The target is a sulfurtransferase from Gammaproteobacteria.

Target sequence: MTADIAFDAYGFLTDPEAWNEEVAQAIAEKLGLGRLTEDHWNIIGYVREHYLKTGAIHPPEEICHRFHLDKRCIWQLFKGPLELWKVAGLPYPGAEAYTYMADMEPPA

Starting minibinder sequence: MSIEELLKKRLKEAAKAGRSGYIYAEEVFFEVLKEAGASDEEIDEYFDLVEERMPKKEDEEEERNAKRIEAIFEVVRENQ

Structure prediction before any mutation:
């Protein structure tokens, strides 16, 4: 069981197959999100499934209206796209994707 | 202006601004669909259709990016 759960220097899980809901909840607590709700889990599951299958990173606003939530839901629920990525247990996405997520501001 | 023409224009603008990666292509697509007046449900459907055409992750990143841009245009052409 040693080294099954490893994070890189940026705080991203290095092996997405080591992820589970207890890991996600632990990351969420560390990020100050508290207990993850049904809305959190729906979004996390969607992001994991589509990224691991295709490498796609959907715009946060499109994710939000897909689940019938306010357009700012990623910031409201996760504090931002980077935090969502970390909670979803996805690996470092590369410098371009990292910058995209880090610099993104919530829609007005 | 058609969705396809607007998409070409906005992708060219994004590339000129240094935003030519596959990630910005989807952001541009989302913004174009909103500008064209697509409903939330229509936008979700467009993204689903693009995903259906995506290659699997085994392809190299640059090749995946090219295929994703192609898929976006194919979906737009088929659904106008």
């Amino acid at each position: 069981m040693t080294a099954d759960i490893a994070f890189d220097a940026y705080g991203f899980l290095t092996d997405p197959e080591a992820w589970n809901e207890e890991v996600a909840q632990a990351i969420a607590e560390k990020l100050g999100l508290g207990r993850l709700t049904e809305d959190h889990w729906n979004i996390i599951g969607y992001v994991r499934e589509h990224y691991l299958k295709t490498g796609a990173i959907h715009p946060p606003e499109e994710i939000c209206h897909r689940f019938h939530l306010d357009k700012r839901c990623i910031w409201q629920l996760f504090k931002g796209p980077l935090e969502l990525w970390k909670v979803a247990g996805l690996p470092y996405p590369g410098a371009e994707a990292y910058t995209y997520m880090a610099d993104m501001e919530p829609p007005a | 202006m058609s969705i396809e023409e607007l998409l070409k224009k906005r992708l060219k603008e994004a590339a000129k601004a240094g935003r030519s990666g596959y990630i910005y292509a989807e952001e541009v697509f989302f913004e174009v669909l909103k500008e064209a007046g697509a409903s939330d449900e229509e936008i979700d459907e467009y993204f689903d259709l693009v995903e259906e055409r995506m290659p699997k992750k085994e392809d190299e990143e640059e090749e995946r990016n090219a295929k994703r841009i192609e898929a976006i245009f194919e979906v737009v052409r088929e659904n106008q």

All structures and outcomes here are computed, and none has been measured in the lab.

## Trial 1: D48Y

The starting design is our first template. D48Y replaces the binder's Asp48, which forms a salt bridge with target Arg66. The predicted change in binding is a large decrease. The variant cannot be placed reliably on the target, so its contacts are unknown, but losing the charge pair is a likely cause.

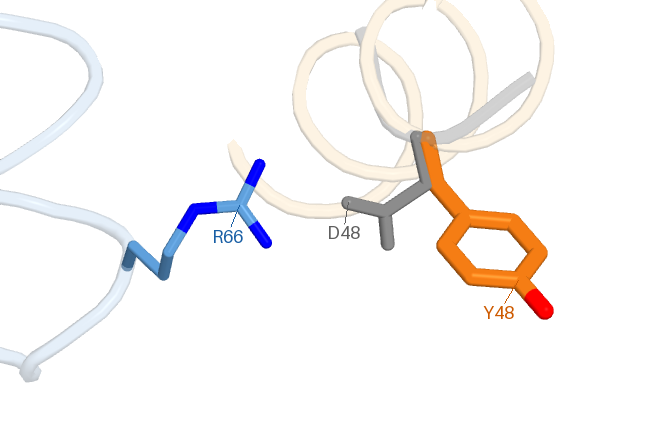
D48Y laid onto the template's pose, with the old side chain gray, the new one orange and target Arg66 blue. Here and below, any dashes link polar atoms that lie close in one sampled model; the text follows the consensus of the predictions, so the two can differ.

## Trial 2: I23L+K56L

Binder Ile23 rests against target Ile57, Glu96, Ala97 and Tyr100, while binder Lys56 only grazes target Lys53. After both become leucine, predicted binding is reduced. Neither leucine holds a steady contact, and the binder shifts. Leucine's different branching may fit position 23 poorly, though either replacement could be responsible.

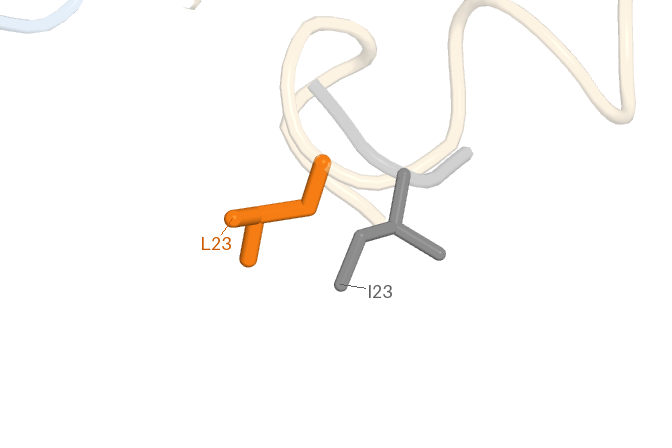
I23L, with the old binder laid onto the new pose and no target residue near enough to draw.

## Trial 3: I23P

The same Ile23, near the start of the binder's second helix, now becomes proline. This replacement greatly enhances predicted affinity and gives us a new template. Pro23 keeps target Ile57 and Tyr100 as partners, while binder Tyr22 and Glu26 gain hydrogen bonds to the target's Ile57 backbone and His58, respectively. Proline often suits a helix's first turn, and its rigidity may help position these neighbors.

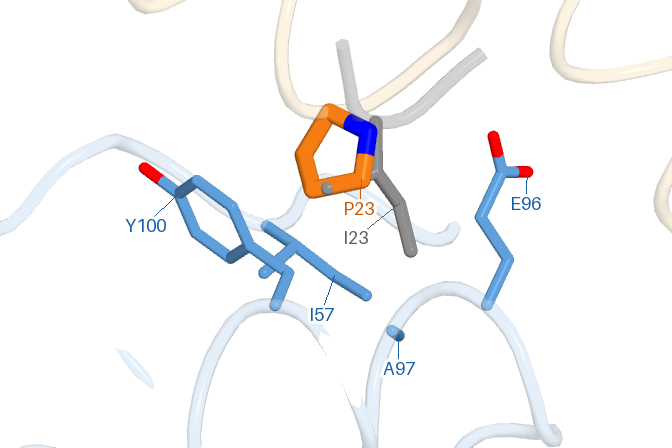
I23P with target Ile57, Glu96, Ala97 and Tyr100.

## Trial 4: F30Y

F30Y adds a hydroxyl to binder Phe30, which lies against target Glu61, Glu62 and His65. The variant is predicted to be a much worse binder. Tyr30 gains a hydrogen bond to target Glu61, but binder Glu26 loses its bond to target His58. Accommodating the hydroxyl may disturb the surrounding fit.

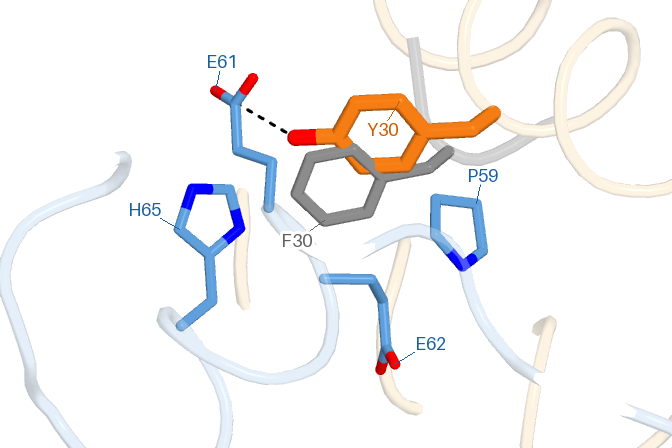
F30Y with target Pro59, Glu61, Glu62 and His65.

## Trial 5: P23F

Binder Pro23, touching target Ile57 and Tyr100, becomes phenylalanine. The replacement is modelled as affinity-reducing. The larger ring meets target Glu96, Ala97 and Tyr100 but leaves Ile57, suggesting that bulk cannot substitute for proline's compact, rigid shape.

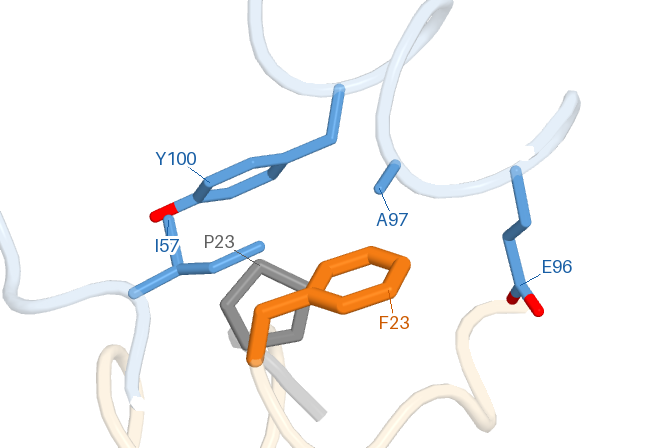
P23F with target Ile57, Glu96, Ala97 and Tyr100.

## Trial 6: E27P

Binder Glu27 touches target Pro59 and hydrogen-bonds to target Tyr100. According to the prediction, E27P makes the binder worse at holding the target. Pro27 still touches Tyr100, but its side chain cannot make the bond. This far into the helix, proline probably strains the backbone too.

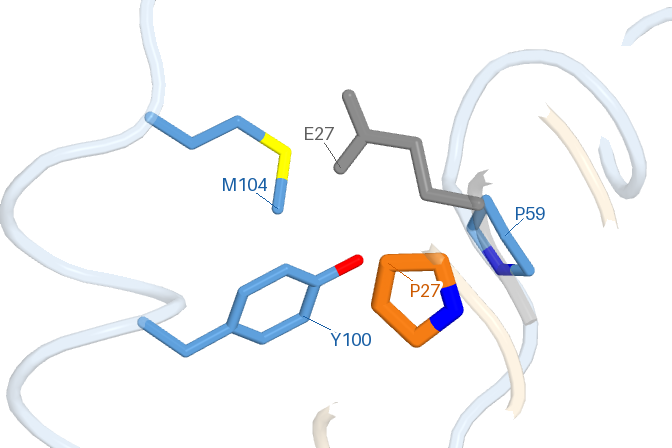
E27P with target Pro59, Tyr100 and Met104.

## Trial 7: R64M

Arg64, in the binder's fourth helix, only brushes target Thr54 and Gly55. With methionine there, computed binding increases, and R64M joins the template. Met64 itself hardly reaches Thr54, so direct contact does not explain the gain. The effect may be indirect, since binder Tyr22 and Glu26 rearrange their hydrogen bonds to the target.

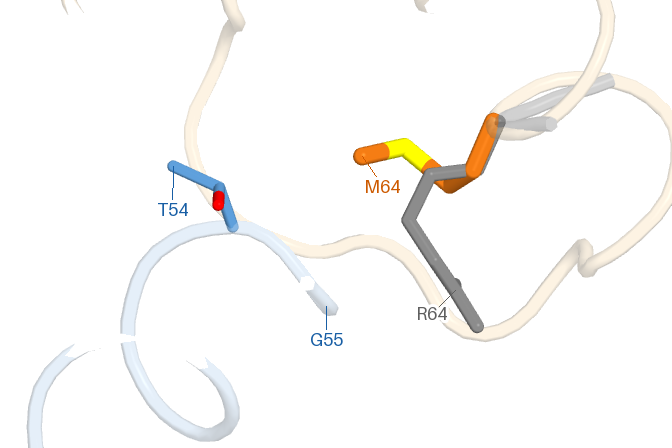
R64M with target Thr54 and Gly55.

## Trial 8: F47Y

Phe47, in the binder's third helix, sits against target His58, Pro59 and Glu62. Binding after F47Y is expected to be weaker. Tyr47 keeps the histidine and glutamate contacts but loses Pro59. As at position 30, a plain nonpolar ring seems to fit better than one carrying a hydroxyl.

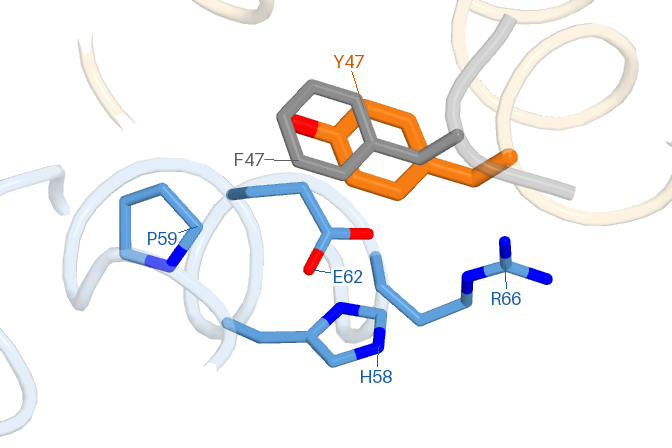
F47Y with target His58, Pro59, Glu62 and Arg66.

## Trial 9: D40K+K57R

Binder Asp40 touches target His65. Binder Lys57 lies along target Tyr51, Thr54 and Gly55, with a backbone hydrogen bond to target Lys53. Together, the replacements sharply reduce predicted affinity.

Both new residues keep those contacts, and Arg57 even adds a hydrogen bond to Tyr51, so the local contacts do not explain the drop. A positive charge at position 40 may be unwelcome near target His65 and Arg66, but this trial cannot isolate it.

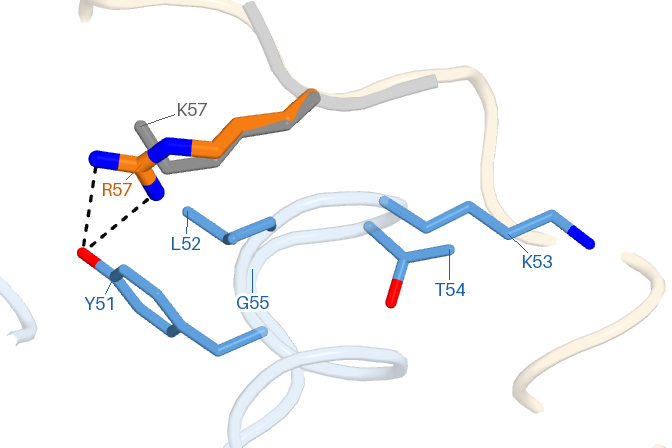
K57R with target Tyr51, Leu52, Lys53, Thr54 and Gly55.

## Trial 10: E27Q+K34L

Binder Glu27 hydrogen-bonds to target Tyr100, and binder Lys34 forms a salt bridge with target Glu61. E27Q+K34L is predicted to be a better binder, and both replacements enter the template.

Gln27 keeps the hydrogen bond and adds contact with target Pro59, while Leu34 has no stable partner on the target. A neutral amide may sit more comfortably than a charge between the proline and tyrosine rings, or leucine may stabilize the helix. Neither can take sole credit.

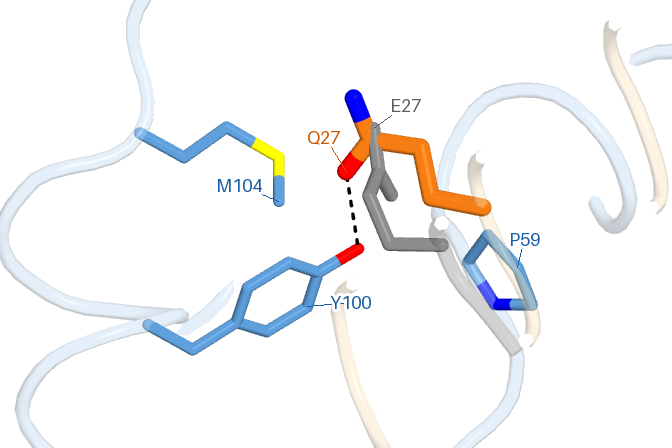
E27Q with target Pro59, Tyr100 and Met104.

## Trial 11: R68E

Binder Arg68 hydrogen-bonds to the target backbone at Thr54 and Gly55 and leans on neighboring Ala56. R68E is computed to be strongly affinity-reducing. Glu68 merely skims Ala56. Arginine can donate hydrogen bonds to backbone carbonyls and glutamate cannot, which probably explains the loss.

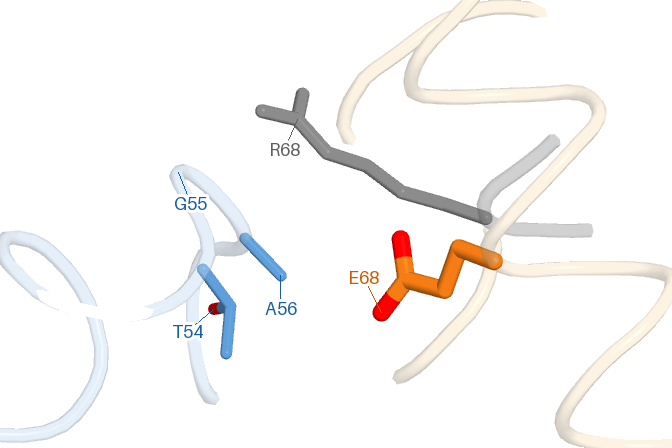
R68E with target Thr54, Gly55 and Ala56.

## Trial 12: D40S+P55L

In this template, binder Asp40 both rests on and hydrogen-bonds to target His65, while binder Pro55 scarcely reaches target Thr54. The prediction is that D40S+P55L makes the binder far worse at holding the target.

Ser40 keeps only the hydrogen bond, Leu55 settles against Thr54, and binder Glu26 and Phe47 lose target Pro59. The missing negative charge or a looser loop could be responsible.

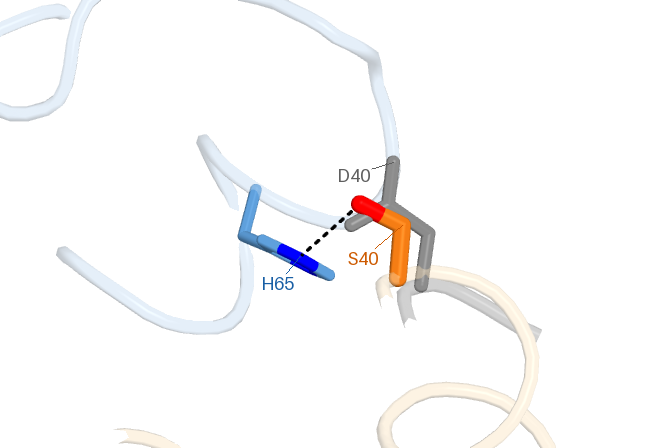
D40S with target His65.

## Trial 13: E26D+E51F

Binder Glu26 touches target Pro59, while binder Glu51 hydrogen-bonds to target His50 and touches target Lys53. The predicted effect of replacing both is a decrease in binding.

Asp26 retains its contact. Phe51 spreads across target Glu49, His50, Lys53 and Thr54 but gives up the hydrogen bond. This polar patch may prefer a polar partner, although the shorter side chain at position 26 could also matter.

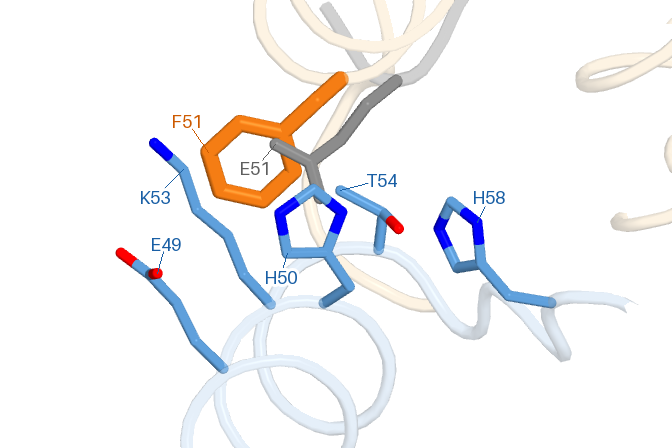
E51F with target Glu49, His50, Lys53, Thr54 and His58.

## Trial 14: P23L

Binder Pro23 now nestles against target Ile57, Glu96 and Tyr100. After P23L, modelled binding is reduced. Leu23 touches target Glu96, Ala97 and Tyr100 and gains a backbone hydrogen bond with the tyrosine, but like phenylalanine it loses Ile57. The original isoleucine did reach Ile57, so proline's advantage probably involves backbone shape as well.

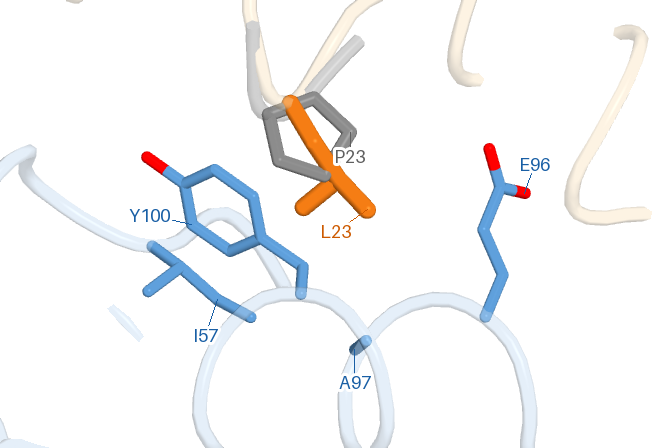
P23L with target Ile57, Glu96, Ala97 and Tyr100.

## Trial 15: M54L

Met54, in a binder loop, contacts target Thr54 and Ala56. Replacing it with leucine greatly reduces predicted affinity. Leu54 keeps Thr54 but misses Ala56. Methionine's longer, flexible chain may reach where branched leucine cannot, though the contact change is small for so large an effect.

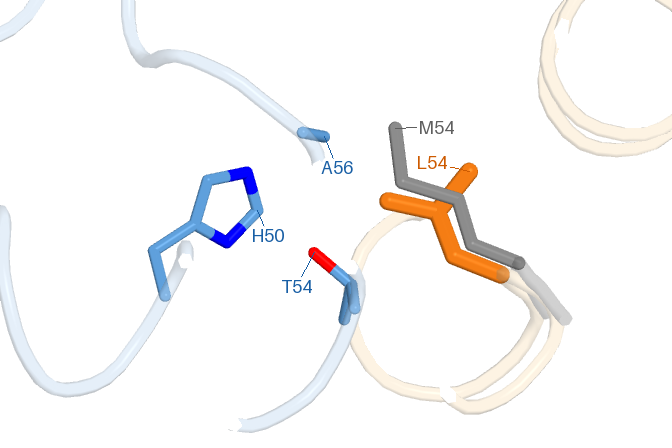
M54L with target His50, Thr54 and Ala56.

## Trial 16: Y24H+Q27E

Binder Tyr24 lies against target Tyr100, and binder Gln27 hydrogen-bonds to that same tyrosine while touching target Pro59. The pair of replacements is predicted to be affinity-reducing. His24 still meets Tyr100, but Glu27 keeps only Pro59. The lost bond may matter, though glutamate makes it in earlier templates and His24 could share the blame.

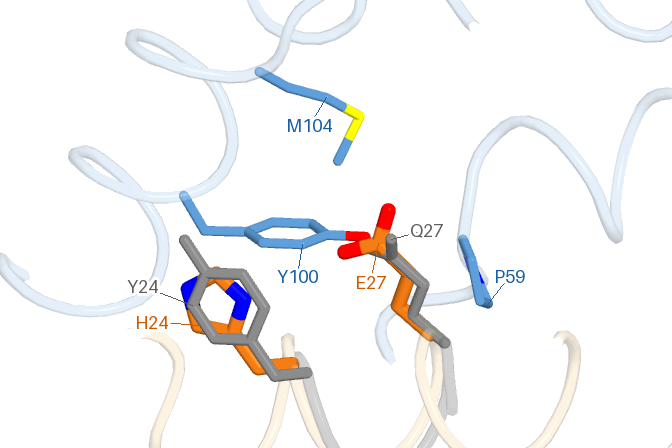
Y24H+Q27E with target Pro59, Tyr100 and Met104.

## What this target wants

The best design is the template from trial 10, carrying I23P+E27Q+K34L+R64M. It is predicted to bind far better than the starting design, and its interface is modelled with confidence.

Final sequence: MSIEELLKKRLKEAAKAGRSGYPYAEQVFFEVLLEAGASDEEIDEYFDLVEERMPKKEDEEEEMNAKRIEAIFEVVRENQ

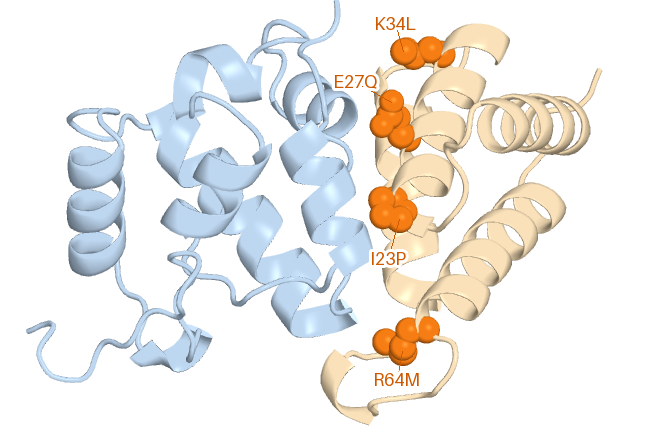
The final complex, with the target pale blue, the binder pale orange and the side chains that differ from the start as orange spheres.

On the binder's second helix, the predictions favor a compact, rigid proline at position 23 against target Ile57 and Tyr100, and a hydrogen-bonding side chain at 27. Glutamine does best there, alongside leucine at 34. At binder positions 30 and 47, they favor phenylalanine over the target stretch from Pro59 to His65.

Around these contacts, the favored design pairs binder Asp48 with target Arg66 and uses binder Arg68 to bond to the target backbone at Thr54 and Gly55. Binder Met54 and Lys57 lie along that same turn. Binder Asp40 and Glu51 meet target His65 and His50, respectively, though the case for keeping them and Lys57 rests on paired replacements.

The predictions argue against removing the charge at 48, reversing it at 68, adding hydroxyls at 30 or 47, placing proline at 27, or using leucine at 23 or 54. Extra contacts alone are a poor guide, since several replacements gain them while predicted binding falls.